# Edits to a minibinder against a CCDC93 N-terminal domain-containing protein

The target is a CCDC93 N-terminal domain-containing protein from Protostomia.

Target sequence: DVKEDEDQNLKLQETIELLVASGFFRARIKGLSPFDKVVGGMVWCISVCSYDINVDLFFQENSTIGQKIALTEKIVNVLNLMKCPHRVDPHQIQGLDFIHIFPVVQWLVKKAIESRKDYEDENRSHALMHFNR

Starting binder sequence: MLFQLADAAEYYLERAEELLEAGESSSSGEIRELLAAARETAEKGIRIVERFFEEEERSGGSASRSERSLHRNIGREFRAMLKYADDLEALL

This is the structural model for those sequences.
Amino acid sequence: DVKEDEDQNLKLQETIELLVASGFFRARIKGLSPFDKVVGGMVWCISVCSYDINVDLFFQENSTIGQKIALTEKIVNVLNLMKCPHRVDPHQIQGLDFIHIFPVVQWLVKKAIESRKDYEDENRSHALMHFNR
Amino acid sequence: MLFQLADAAEYYLERAEELLEAGESSSSGEIRELLAAARETAEKGIRIVERFFEEEERSGGSASRSERSLHRNIGREFRAMLKYADDLEALL
Repeated sequence: DVKEDEDQNLKLQETIELLVASGFFRARIKGLSPFDKVVGGMVWCISVCSYDINVDLFFQENSTIGQKIALTEKIVNVLNLMKCPHRVDPHQIQGLDFIHIFPVVQWLVKKAIESRKDYEDENRSHALMHFNR
Repeated sequence: MLFQLADAAEYYLERAEELLEAGESSSSGEIRELLAAARETAEKGIRIVERFFEEEERSGGSASRSERSLHRNIGREFRAMLKYADDLEALL
């Protein structure tokens, strides 16, 4: 179905752009598969958000497929603990169902950006660096 | 501090990449300066992360699991930025 393929590709692109905006630099890298970008990016956003959630997730780009599958299950459990309003199953992440993945990433990125702002405010850093003089 | 360093390093890399894609022959000096700034910034971030884990070792691991996870993940982002800077410089 051409329209569904176009919708999935559009959501893939939008997901990547959000992950880059969240600070997950590796989402820009061509050599990282879309699966690795999604899983690594979700781990990144959760790590930025999780001051109140004492859960430690590890993503390694060269993990076995079984390890990556197990990680998707942990991610879904953490999303439930975070009260994410968007439902996603591990198999939807594993199958790269970007139409269902995108709302979750959108929510996570928003939370991560909010958490970064709170973290920076608590540090009371007044040095806004001007990069050109 | 760590997030500010990451944002700055990414900015330098994006600017260098834009100049490379524009193909202006006179830009190679500016590109090298941007890549050097990106490396310096990422290396500062890496040193902060390394100091965090050195203090954890000395103190017996008092930081929360989520704080350790953040430092590990942002450290990996800084190292990826160094690799990317090397890749861009190789195109010069």

All structures, and all gains, losses and neutral effects, are computed rather than measured.

## Helices 1 and 3 beside the target's arginines

In trial 1, the paired edits D7R and E77R are predicted to be very harmful to binding. In the starting design, the first incumbent, Asp7 on helix 1 forms a salt bridge with target Arg116. Glu77 on helix 3 pairs with target Arg26, hydrogen bonds to the Phe25 and Arg26 backbone, and touches Phe24 and Trp44. The variant cannot be placed reliably on the target. Each edit likely turns attraction into repulsion, but their shares cannot be separated.

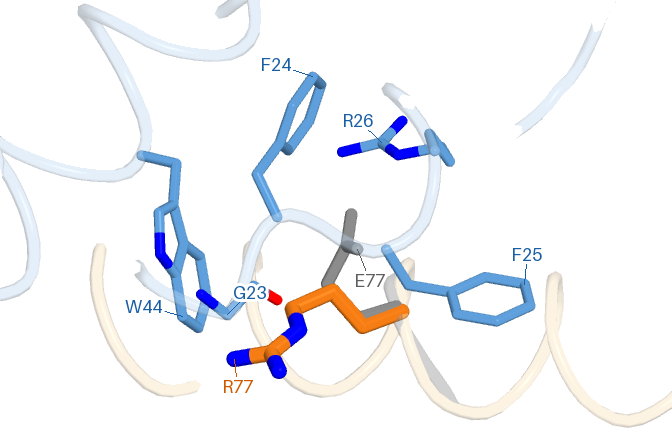
E77R, with the variant laid onto the earlier design's pose, near target Phe25, Arg26 and Trp44 (old side chain gray, new one orange, target residues blue). Each close-up shows one of several predicted models, with close polar atoms joined by dashes; the text goes by what most predictions agree on, which may be fewer bonds.

Trial 2 compares R76Q with the incumbent, and predicted binding is stronger. Arg76 on helix 3 hydrogen bonds to the target's Phe59 backbone but lies against the like-charged Arg26. Neutral Gln76 rests on target Phe58 instead, while binder Asn73 trades contact with target Trp44 for a hydrogen bond to the Leu57 backbone. Relief of repulsion is the probable benefit, and R76Q is carried forward.

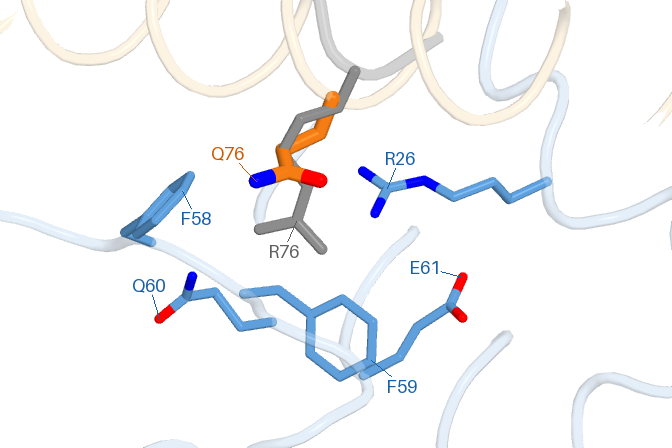
R76Q with target Arg26, Phe58 and Phe59.

Upon E10Q, in trial 3, the complex is predicted to form about as readily. Glu10 on helix 1 touches target Phe25 and forms a salt bridge with Arg28, whereas Gln10 keeps only the Phe25 contact. This ion pair appears dispensable, and the incumbent stands.

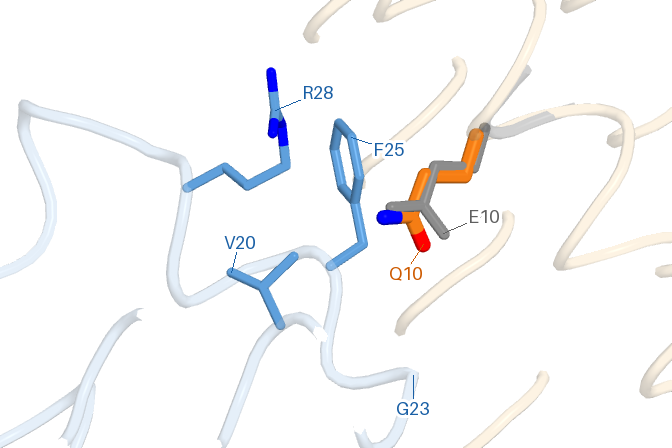
E10Q with target Phe25 and Arg28.

Trial 4 evaluates E14Q, which neither helps nor hurts modelled binding. One helical turn from position 10, Glu14 also pairs with target Arg28. Gln14 still lies against that arginine without the charge, suggesting that neither salt bridge is essential by itself. The edit is not kept.

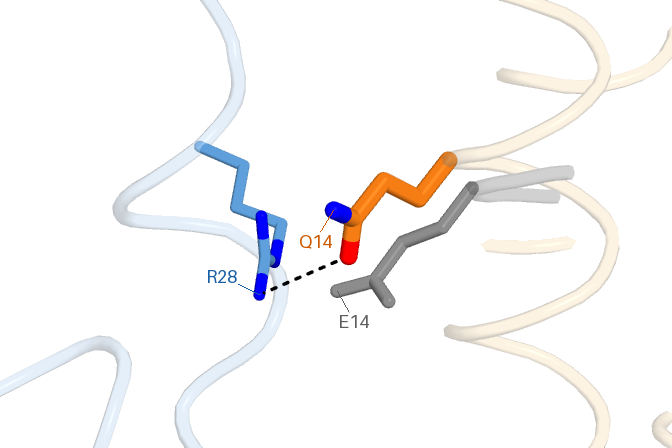
E14Q with target Arg28.

In trial 5, A80T is computed to be inconsequential for binding. Ala80 on helix 3 touches target Arg26, and the larger threonine also reaches Phe25 and Ile29. There seems to be room for a branched side chain, but the added contact brings no clear gain, so Ala80 stays.

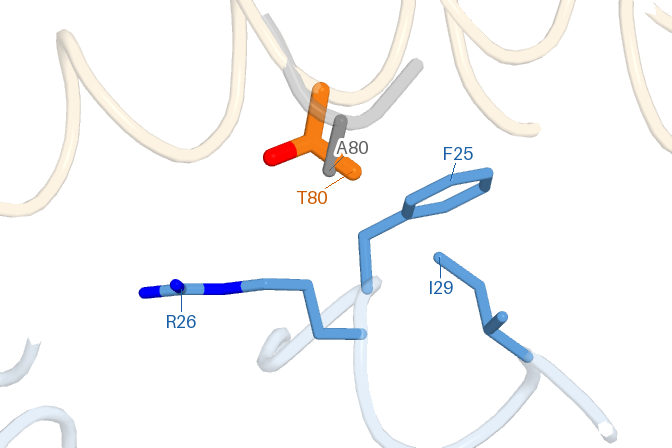
A80T with target Phe25, Arg26 and Ile29.

## The target's Ser50–Gln60 loop and the Trp44 and Phe25 surfaces

Trial 6 sets R65K against the incumbent, and expected binding is stronger. Arg65, early in helix 3, touches only target Asn54. Lys65 lies along Asn54, Val55 and Asp56, and its backbone hydrogen bonds to Asn54. Binder Arg68 gains a salt bridge with target Asp56, while binder Ser69 and Asn73 gain contacts with Asp56 and Phe58, respectively. The slimmer cation may let the helix settle against this loop. R65K joins the incumbent.

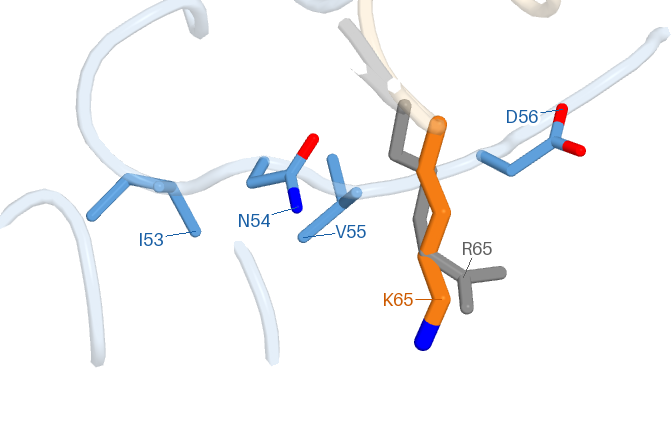
R65K with target Asn54, Val55 and Asp56.

With S69L and L70F together, in trial 7, the modelled complex forms far less readily. Ser69 on helix 3 touches target Asp56 and hydrogen bonds to the Leu57 backbone; Leu69 loses that bond and meets Ser47 and Leu57. Phe70 extends the leucine's contact with target Val48 to Trp44 and Ser47. Meanwhile, binder Lys65 leaves target Val55 and Asp56, and binder Arg68 loses its salt bridge. Added bulk may disturb the fit to the loop, though this trial cannot assign the loss to either edit. Both are dropped.

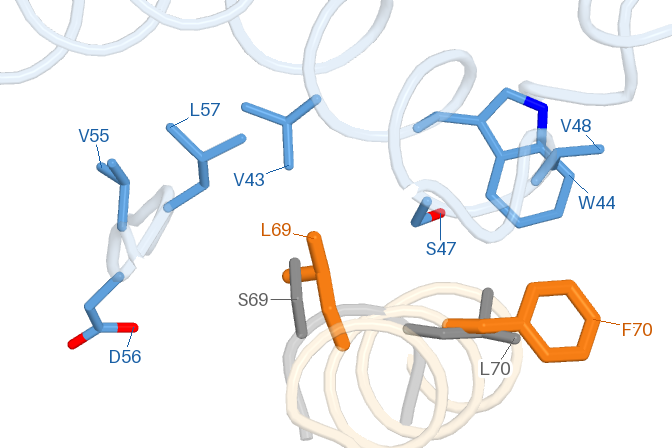
S69L and L70F with target Trp44, Ser47, Val48, Asp56 and Leu57.

Trial 8 assesses F3L, which leaves predicted binding about the same. Phe3 on helix 1 sits against target Trp44, Val48 and Arg116, and leucine keeps all but Val48. A smaller hydrophobic side chain apparently suffices, but the incumbent retains Phe3.

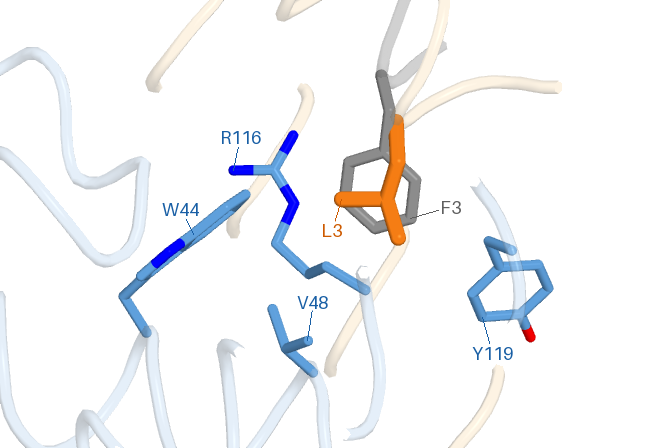
F3L with target Trp44, Val48 and Arg116.

For binding to the target, S66A is predicted to matter little in trial 9. Ser66 on helix 3 hydrogen bonds to the backbone of target Ser50 and Asn54. Alanine gives up these side-chain bonds but touches Ser50 and Tyr51 and keeps its own backbone bond to Asn54. The salt bridge from binder Arg68 to target Asp56 also disappears, so neither it nor the hydroxyl seems essential. Ser66 stays.

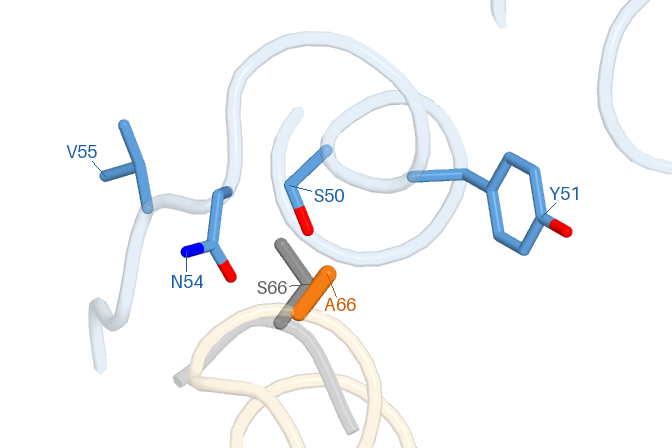
S66A with target Ser50, Tyr51 and Asn54.

Trial 10 compares M81V with the incumbent, and computed binding is weaker. Met81 on helix 3 lies against target Phe25, which the shorter valine only grazes, and binder Glu77 loses its contact with the same ring. Methionine's reach is probably needed to cover this aromatic side chain, and the edit is rejected.

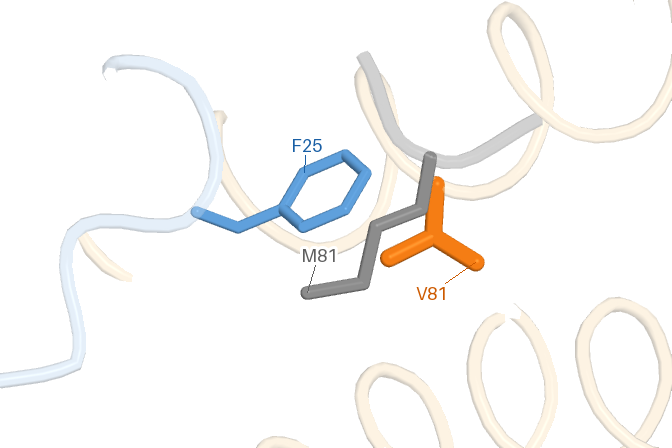
M81V with target Phe25.

Upon S69L alone, in trial 11, the complex is expected to form far less readily. Leucine again meets target Ser47 and Leu57 at the cost of the backbone hydrogen bond, and binder Lys65 and Arg68 lose the same loop contacts as in trial 7. New contacts elsewhere, including a salt bridge from binder Glu17 to target Arg28, do not compensate. S69L thus suffices for a large loss, plausibly by crowding the loop, and is discarded.

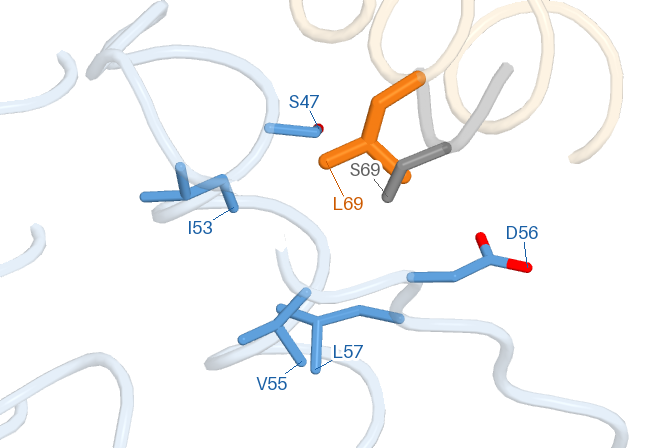
S69L with target Ser47, Asp56 and Leu57.

Trial 12 evaluates S69L with R72Y, a pair that hurts predicted binding. Leu69 again lacks the bond to target Leu57 and now also touches Phe58. On the next turn of helix 3, Tyr72 keeps the arginine's contact with target Phe58 but not its salt bridge to Asp56, which instead pairs with binder Lys65. The loss is milder than with S69L alone, hinting that tyrosine offsets some of it. The incumbent stands.

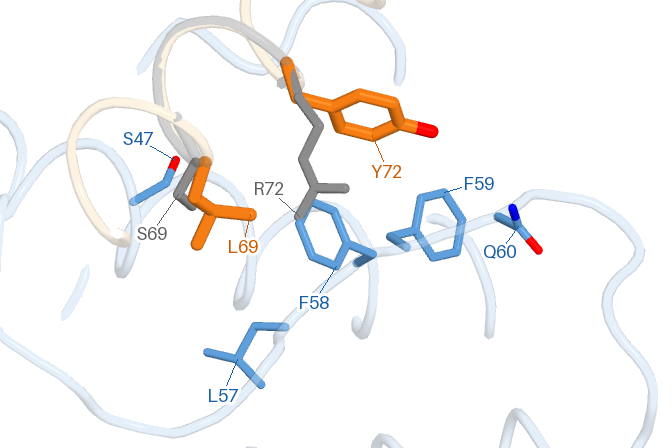
S69L and R72Y, with the old binder laid onto the new pose, near target Ser47, Leu57 and Phe58.

## The Phe25–Arg28 patch and the Ser47–Gln60 stretch of the target

In trial 13, E10Y with S66K is modelled as harmful to binding. Tyr10 replaces the salt bridge to target Arg28 with a hydrogen bond and adds contact with Val20, while binder Glu14 no longer rests against Arg28. Lys66 reaches target Ser47 and bonds to the backbone of Cys49 and Tyr51 in place of Ser50 and Asn54. These exchanges do not clearly explain the loss or single out either edit, and neither is kept.

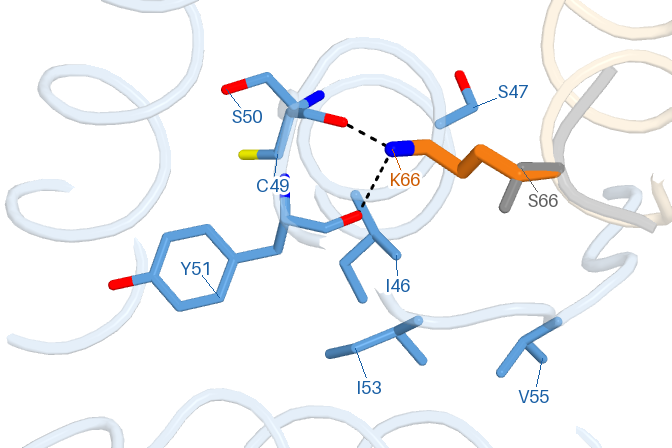
S66K with target Ser47, Cys49, Ser50 and Tyr51.

Trial 14 sets R72Y with Y84F against the incumbent, and predicted binding is stronger. Tyr72 gives up the salt bridge to target Asp56, but lies against Phe58 and Gln60 and hydrogen bonds to the latter. Binder Lys65 pairs with Asp56 and gains contact with Ile53. Phe84, late in helix 3, touches target Phe25 as the tyrosine does, without a hydroxyl to accommodate. Aromatic rings plausibly suit both target phenylalanines, although neither edit is tested alone. Both are carried forward.

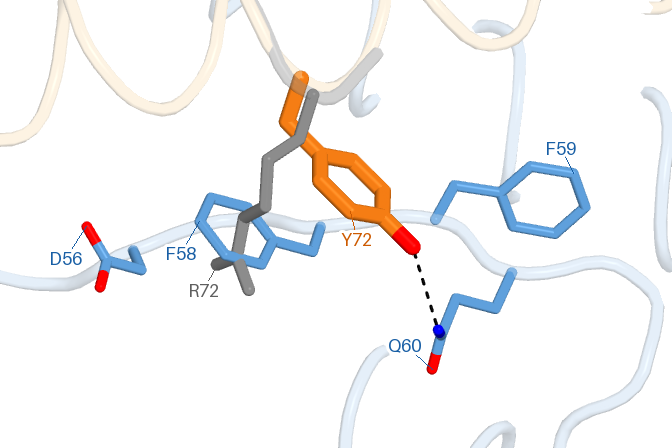
R72Y with target Asp56, Phe58 and Gln60.

Upon K65V, in trial 15, the computed complex forms less readily. Lys65 runs along target Ile53, Asn54 and Val55 and pairs with Asp56, whereas valine only touches Asp56. Binder Ser69 also loses its bond to the target's Leu57 backbone. Given the earlier gain over arginine, the site seems to favor a side chain that is slender as well as long and positive. Lys65 stays.

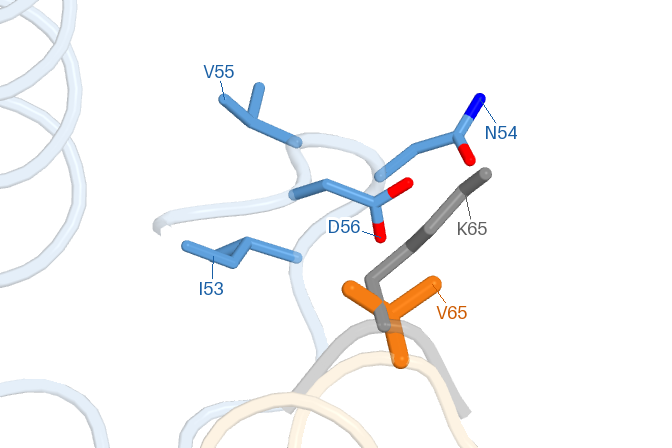
K65V with target Ile53, Asn54, Val55 and Asp56.

Trial 16 tests E10A, which neither improves nor impairs expected binding. Alanine loses the salt bridge with target Arg28 and scarcely reaches Phe25. As with E10Q, the glutamate appears to contribute little, and the incumbent is unchanged.

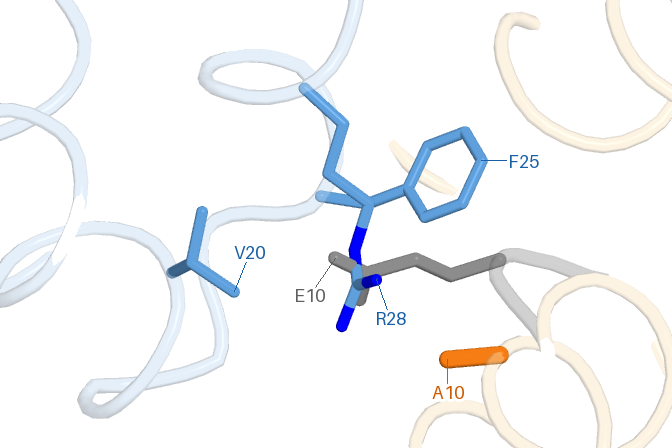
E10A with target Phe25 and Arg28.

In trial 17, S66L with L70Q is predicted to be detrimental to binding. Leu66 touches target Ser50 but lacks the serine's hydrogen bond to the Tyr51 backbone. Gln70 bonds to the target's Ser47 backbone and gives up contact with Val48, while binder Phe3 leaves target Arg116. Since alanine is tolerated at position 66, bulk there or lost hydrophobic contact at position 70 is a likelier cause than the missing hydroxyl. Both edits are dropped.

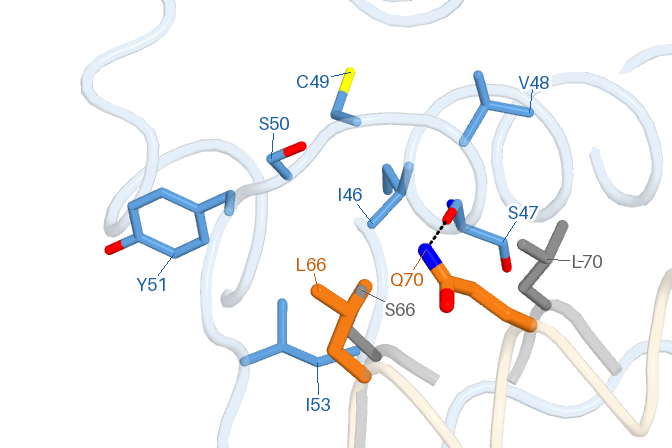
S66L and L70Q with target Ser47, Val48, Ser50 and Tyr51.

Trial 18 compares E14W with the incumbent, and modelled binding is about equivalent. Trp14 spans target Phe25 and Arg28, but the salt bridges from binder positions 10 and 14 to Arg28 both vanish. Binder Ala80 and Phe84 gain contacts with target Phe25 and Ile29, respectively. Added nonpolar contact may balance the lost ion pairs, and Glu14 stays.

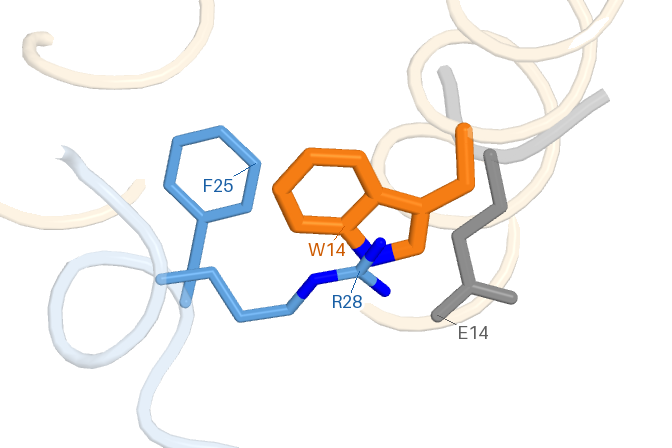
E14W with target Phe25 and Arg28.

With S69Q, in trial 19, the complex is predicted to form far less readily. Glutamine preserves the hydrogen bond to the target's Leu57 backbone, yet binder Lys65 no longer lies along target Ile53, Asn54 and Val55. New hydrogen bonds from binder Lys65 to target Asn54 and from binder Glu77 to the Arg26 backbone do not make up for this. Because leucine and glutamine both fare poorly, size is the likely problem at position 69. The edit is rejected.

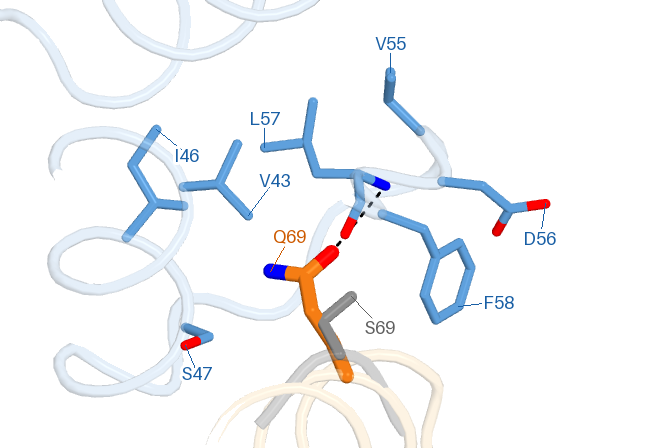
S69Q with target Ser47, Val55, Asp56 and Leu57.

## What the target wants from a binder

The best design is the incumbent from trial 14, carrying R65K, R72Y, R76Q and Y84F. It is predicted to bind far better than the starting design, and its interface is modelled with confidence.

Final binder sequence: MLFQLADAAEYYLERAEELLEAGESSSSGEIRELLAAARETAEKGIRIVERFFEEEERSGGSASKSERSLHYNIGQEFRAMLKFADDLEALL

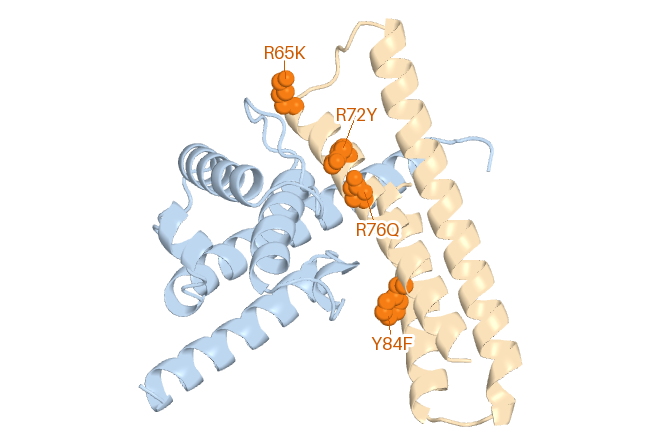
The whole final complex, with the target pale blue, the binder pale orange and the side chains that differ from the start as orange spheres.

The predictions favor a helix 3 that fits closely along the target's Ser50–Gln60 loop. This calls for lysine at binder position 65, facing target Asp56, and a small serine at 69, bonded to the Leu57 backbone. Serine or alanine serves at 66. Tyr72, against target Phe58 and Gln60, is favored in combination with Phe84.

Around target Phe25 and Arg26, the predictions favor a long hydrophobic side chain at binder position 81 and neutral glutamine over arginine at 76. Binder Glu77 and Asp7 complement target Arg26 and Arg116, although they are tested only together. Hydrophobic binder residues at 3, 70 and 74 cover the target's Trp44 and Val48, with leucine an adequate substitute at 3. Binder positions 10, 14 and 80 tolerate the single edits tried, without clear gain.

The changes to avoid, by these predictions, are enlarging position 69, shortening 65 or 81 to valine, and reversing both acidic charges at 7 and 77. Large side chains at 66 and replacements of Leu70 are also suspect, though they appear only in paired edits.